Reshaping a nanobody against a PH domain-containing protein from Desulfocapsaceae

The nanobody covered a mixed surface on this Desulfocapsaceae PH domain-containing protein: a helical face with aromatic, aliphatic and charged side chains, together with the strands and loops beside it. All structures and binding effects here were computed rather than measured, so they may be mistaken.

Target sequence: MKIFIGITQNQEEIQRLLTYQGGTKDSLTELGPFLSQEDALLWLNHLKEKIRNLEELSSMENTSKDGGWYGFTFEQI

Starting nanobody: QVQLQESGGGLVQAGGSLRLSCAASGRVFSIFALGWYRQAPGKERELVATISIGGSTNYADSVRGRFTIARDNAKNTVYLQMNSLNPEDTAVYYCNAHLGVISRRIPFDYWGQGTQVTVSS

Predicted complex (target, then binder):
Amino acid sequence: MKIFIGITQNQEEIQRLLTYQGGTKDSLTELGPFLSQEDALLWLNHLKEKIRNLEELSSMENTSKDGGWYGFTFEQI
Amino acid sequence: QVQLQESGGGLVQAGGSLRLSCAASGRVFSIFALGWYRQAPGKERELVATISIGGSTNYADSVRGRFTIARDNAKNTVYLQMNSLNPEDTAVYYCNAHLGVISRRIPFDYWGQGTQVTVSS
């Protein structure tokens, strides 16, 4: 079982990533918006230090400089 | 590692006020949703108030209008102002910091050790 983690400014991208990776909708969690990209990165790195089996997904979509940042996790069966 | 320490509890007469504080160690305070919970003797722990990362608040019906939650990210502290206290508010009050649920099996919360609030009639 893999657990995927990432941050994005585009919440619609999360659904595409979920589908592409074969993730389960019931396992999806979302947080945010964070106050800044720096806070979203702090969240991401904090969880990666605490959980060993996370695979990070990078956002692939162009995002606004002023847009909010969201964190997500999901599982692949 | 994040540690939470509550303070400000004590004995107070009915109708009185107290202000609880919860200080967090570490540098990640701004990424938490924060909350106050309480547990009275012989009862289950119950939600009192929450404040989101963005500052939105929510309260249990039993405390709405009397209690106020606030956060100060610069001081790594969340507060609970408790007004118009009555004996039924007597409980141990716990601070909670919430980072989300990473898997259905792994809630990522930190908890304080609790502070006693006792309201005499």

Numbering runs sequentially along each chain, with no antibody scheme. At the start, the binder's Ile31 in CDR1 lay against target Phe34, Asp39, Leu42 and Trp43, while CDR3 reached from that helix across to target Thr29, Thr73 and Glu75. Each design was built on, and compared with, the best one so far, the incumbent.

Our calculations indicated that I31W/I53T disfavored complex formation. The replacements removed Ile31 from its helical patch and Ile53, in CDR2, from target Phe34, and neither new residue could be placed reliably. Tryptophan may have been too bulky, or threonine too small and polar for an aromatic neighbor, but their effects could not be separated. The starting nanobody remained the incumbent.

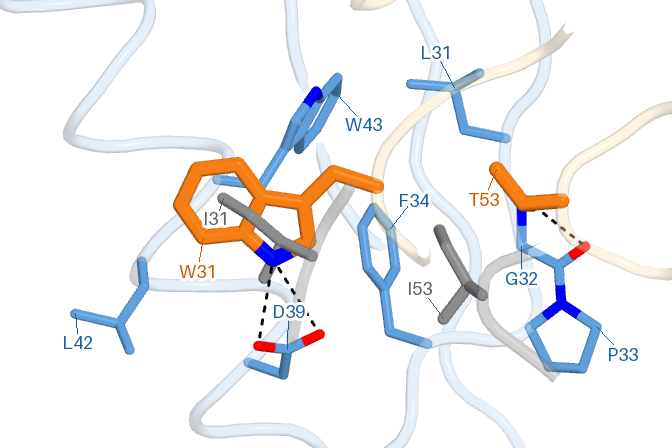
I31W/I53T near target Phe34, Asp39, Leu42 and Trp43, with old side chains in gray, new ones in orange and target residues in blue. Each close-up shows one of several predicted models, with close polar atoms joined by dashes; the discussion ignores those that don't recur across predictions.

The predicted binding outcome for V101F was a wash. This CDR3 position hydrogen-bonded to target Thr29 through the backbone, an interaction either residue could support. The phenyl ring added some packing on Thr29 without evident benefit, so valine stayed.

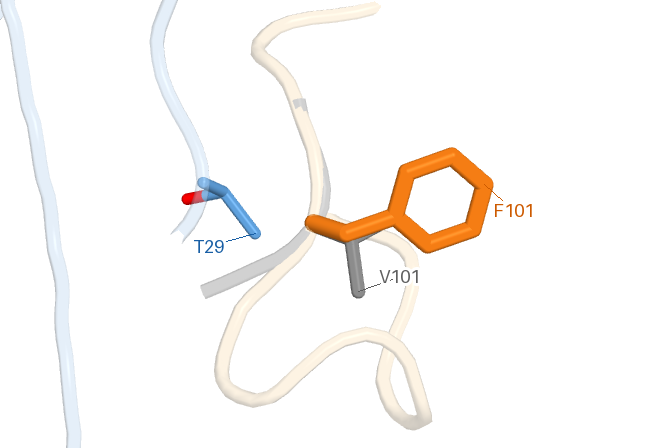
V101F beside target Thr29.

L99A left the binder's modelled grip about as it was. In CDR3, alanine kept the backbone hydrogen bond to target Trp43 but gave up leucine's packing against it. Binder Phe108 also lost target Ile51, while binder Val28 and Ile31 picked up target Leu42 and His46, respectively. Those gains may have offset the losses, and the replacement was not kept.

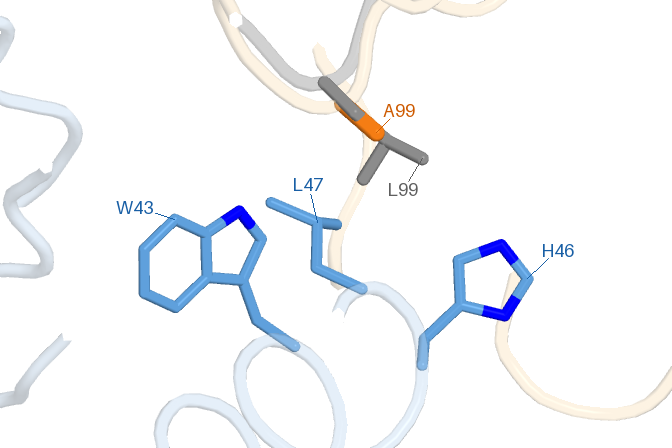
L99A with target Trp43, His46 and Leu47.

Given I31Y/V101Y, the design was expected to surpass the incumbent in binding by a wide margin. Tyr31 retained isoleucine's partners and added both packing and a hydrogen bond with target His46, as suits an aromatic ring with a polar tip. Nearby, binder Arg27 and Phe32 settled against His46, and Arg27 formed a salt bridge with target Glu49. Tyr101 merely preserved the backbone bond to target Thr29. The new contacts were thus in CDR1, although neither replacement was tested alone. Both were carried forward.

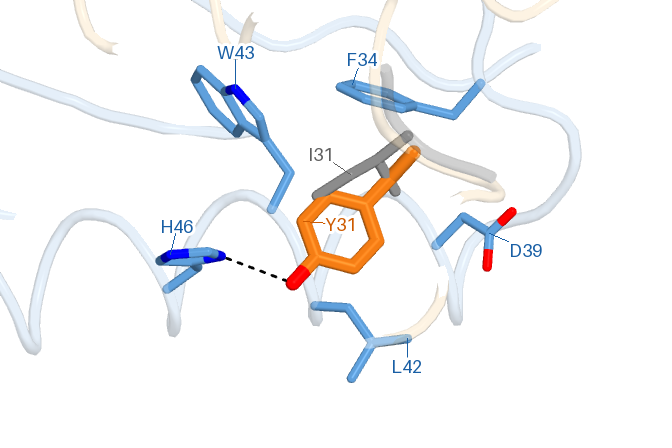
I31Y among target Phe34, Asp39, Leu42, Trp43 and His46.

By our calculations, G54A was roughly neutral toward complex formation. The CDR2 glycine had only grazed target Leu35, and alanine likewise grazed target Pro33, while binder Ile102 lost contact with target Leu47. An extra methyl group at this edge apparently had little to rest on, and glycine was retained.

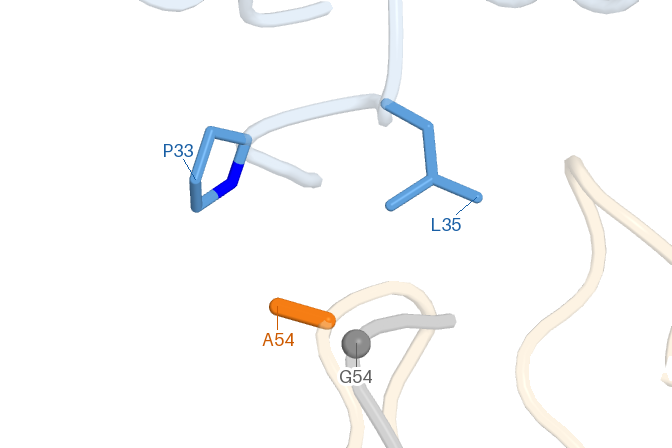
G54A near target Pro33 and Leu35.

For R27F, the predicted result against the incumbent was a large loss of binding. Arg27 had lain against target His46, hydrogen-bonded to it and paired with target Glu49. Phenylalanine offers neither the charge nor the side-chain hydrogen bond, which plausibly explained the loss, though the variant gave no trustworthy pose to inspect. It was dropped.

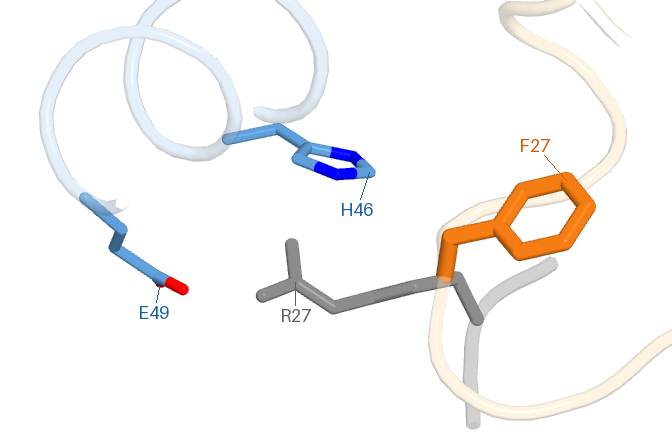
R27F laid onto the earlier design's pose, beside target His46 and Glu49.

With R105K, the computed hold on the target hardly changed. Arg105 in CDR3 only brushed target Met1 and Glu75, and lysine made no persistent contact. In this background there seemed little to lose by shortening a positively charged side chain. Arginine stayed.

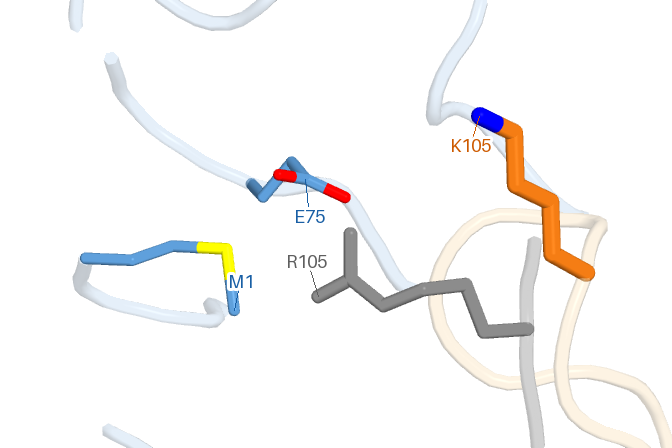
R105K near target Met1 and Glu75.

The S103A design was expected to bind better than the incumbent. Serine in CDR3 had rested on target Glu75, whereas alanine packed against target Ile3 and made a backbone hydrogen bond to target Thr73. Binder Ile102 also gained Thr73, and binder Arg104 traded its packing and salt bridge with target Asp26 for contact with target Leu28. Removing the hydroxyl may have let the loop sit more snugly on the strands. This became the incumbent.

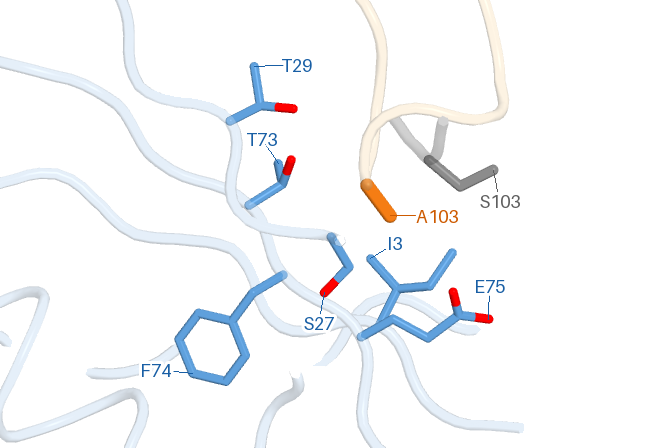
S103A with target Ile3, Thr29, Thr73 and Glu75.

Our calculations indicated that Y31L strongly disfavored complex formation. Leucine could not be placed with confidence where tyrosine had spanned the target patch from Phe34 to His46. Losing the ring and its hydrogen bond was a likely cause. Since the original isoleucine had docked without either, side-chain shape or the surrounding replacements probably mattered too. Tyr31 was retained.

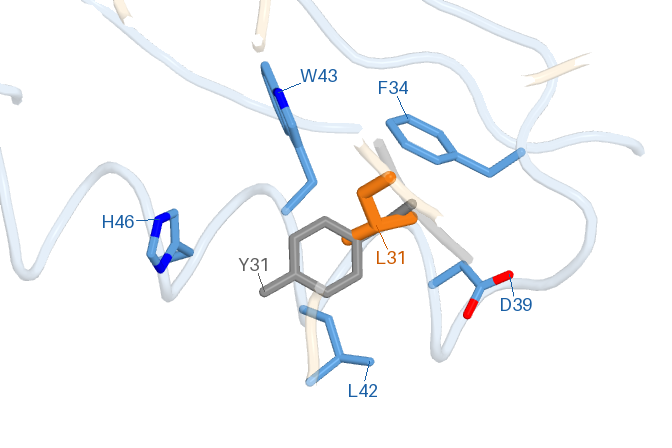
Y31L among target Phe34, Asp39, Leu42, Trp43 and His46.

The computed binding outcome for P107R was a gain over the incumbent. Neither residue at this CDR3 position made a lasting target contact, so the contacts did not explain the result. Releasing proline's backbone constraint or adding positive charge might have helped, but both are conjecture. The replacement was carried forward.

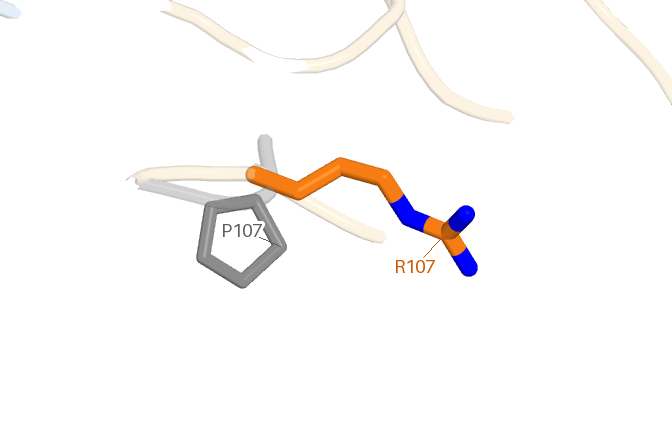
P107R, with no target residue close enough to be drawn.

I102V tightened the binder's predicted grip. Isoleucine in CDR3 had contacted target Leu47, Ile51 and Thr73, and valine kept them all while adding target Ile3. The smaller branched side chain perhaps fitted more comfortably into this largely hydrophobic patch between helix and strands. This design took over as the incumbent.

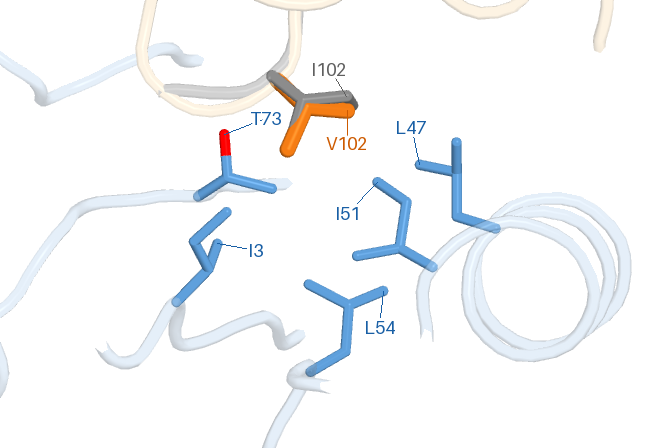
I102V with target Ile3, Leu47, Ile51, Leu54 and Thr73.

Given L99F/R105K, the design was expected to fall far short of the incumbent in binding. Phe99 still touched target His46 and Leu47 but lost both the packing and the backbone bond with target Trp43. Lys105 lacked the packing and salt bridge that Arg105 had by then established with target Glu75. Binder Tyr101 moved onto target Ile3, Ile51 and Thr73, while binder Val102 lost target Leu47 and Ile51, and binder Tyr31 lost target Asp39. A bulky ring at 99 may have displaced the loop. However, the earlier neutral R105K result predated that salt bridge, so lysine could also have contributed. Neither was kept.

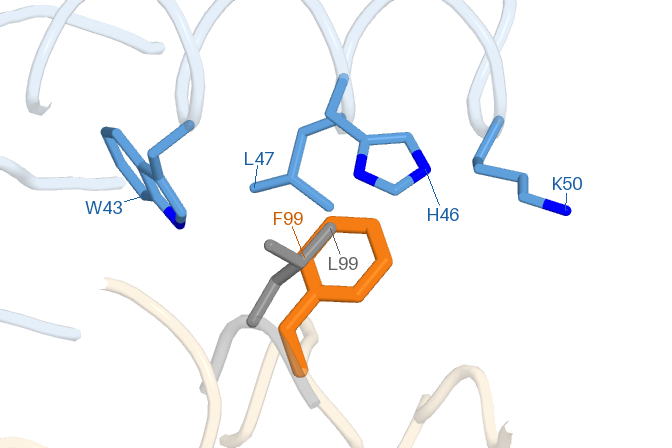
L99F beside target Trp43, His46, Leu47 and Lys50.

In our calculations, V28M/R104K heavily disfavored complex formation. Val28 in CDR1 had only skimmed target Leu42, whereas methionine packed against it and target Trp43. Binder Arg27 left target His46 and Glu49 for Leu42 and Glu38, binder Ser30 lost its hydrogen bond to target Asp39, and binder Tyr31 gained one to the backbone of target Leu35. In CDR3, Lys104 kept target Ser27 and Thr29 and added Leu28, but lost arginine's packing on target Asp26 and its hydrogen bond to that backbone. Either loop's rearrangement could have been costly despite the new contacts, and the incumbent stood.

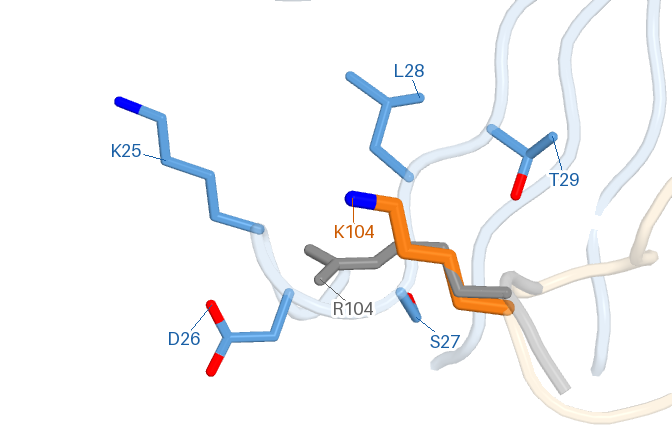
R104K along target Lys25, Asp26, Ser27, Leu28 and Thr29.

For F32L, predicted binding came out about even with the incumbent. Leucine gave up the CDR1 ring's contact with target His46, and binder Ala103 lost a contact with target Glu75. The ring was apparently dispensable, perhaps because other binder residues already surrounded His46. Phe32 stayed.

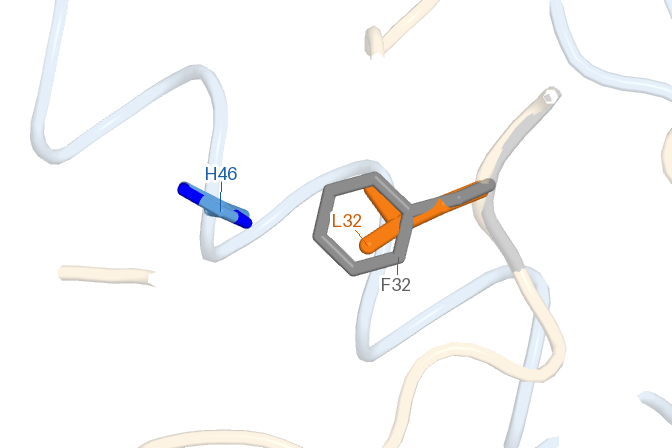
F32L beside target His46.

H98D/Y101L loosened the modelled grip. Neither histidine nor aspartate at CDR3 position 98 steadily touched the target. Leu101 made a backbone bond to target Thr29, which Tyr101 by then only brushed, but binder Leu99 lost its packing on target Trp43 and binder Ala103 lost target Glu75. An indirect change in loop shape was plausible, though it could not be pinned on either replacement. Both were discarded.

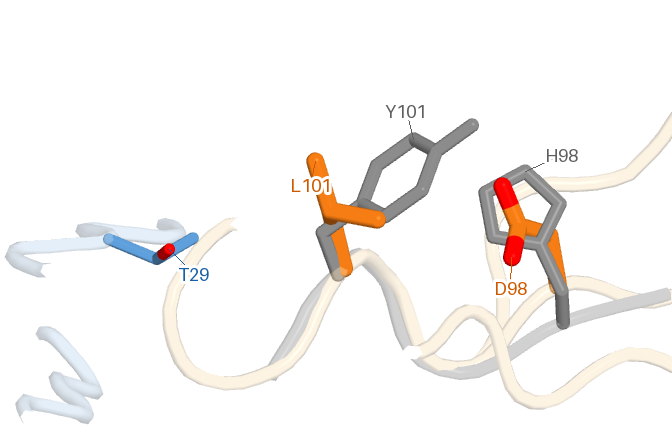
H98D/Y101L with target Thr29.

Y31L, tried on the current incumbent, was expected to bind far more weakly. Again no dependable pose replaced tyrosine's packing across the helical patch and its hydrogen bond to target His46. The intervening CDR3 changes had evidently not made leucine an adequate substitute, and the incumbent was unchanged.

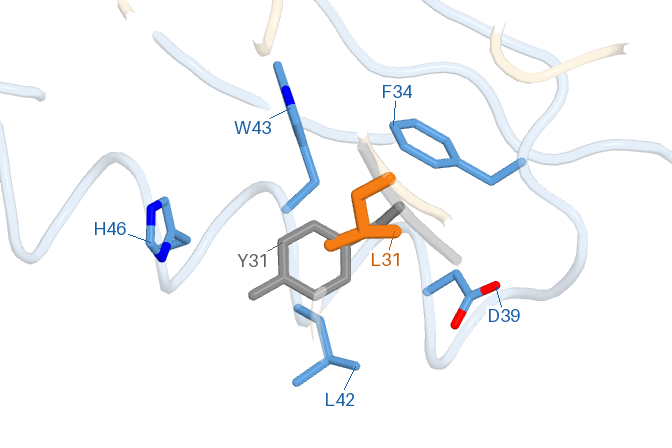
Y31L with target Phe34, Asp39, Leu42, Trp43 and His46.

The best design overall carried I31Y/V101Y/I102V/S103A/P107R. It was predicted to bind far better than the starting nanobody, with a confidently modelled interface.

Final sequence: QVQLQESGGGLVQAGGSLRLSCAASGRVFSYFALGWYRQAPGKERELVATISIGGSTNYADSVRGRFTIARDNAKNTVYLQMNSLNPEDTAVYYCNAHLGYVARRIRFDYWGQGTQVTVSS

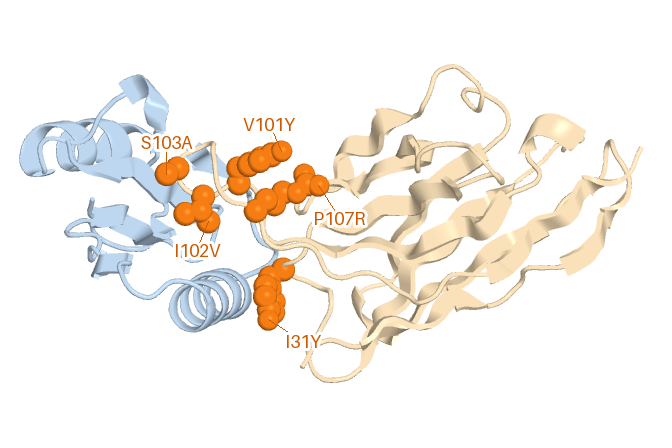
The whole final complex, with the target in pale blue, the binder in pale orange and side chains that differ from the start as orange spheres.

On the target's helical face, the predictions favored packing combined with polar contacts. That meant tyrosine at binder position 31, spanning target Phe34 to His46, and arginine at 27, reaching target His46 and Glu49. Binder Ser30 and Tyr110 added hydrogen bonds to target Asp39 and His46, respectively, while binder Ile53, Ile106 and Phe108 supplied flanking hydrophobic contacts.

In CDR3, the predictions favored compact side chains: leucine or alanine at 99 with its backbone bond to target Trp43, valine at 102 against target Ile3, Leu47 and Ile51, and alanine at 103 beside target Thr73. Binder Arg104 and Arg105 engaged target Asp26 and Glu75, and arginine was preferred to proline at 107 without any steady contact. The replacements tried alone at binder positions 32, 54 and 101 made little difference. The clearest things to avoid were leucine at 31 and phenylalanine at 27. Added bulk at 28 or 99 also looked risky, although that evidence came only from paired replacements.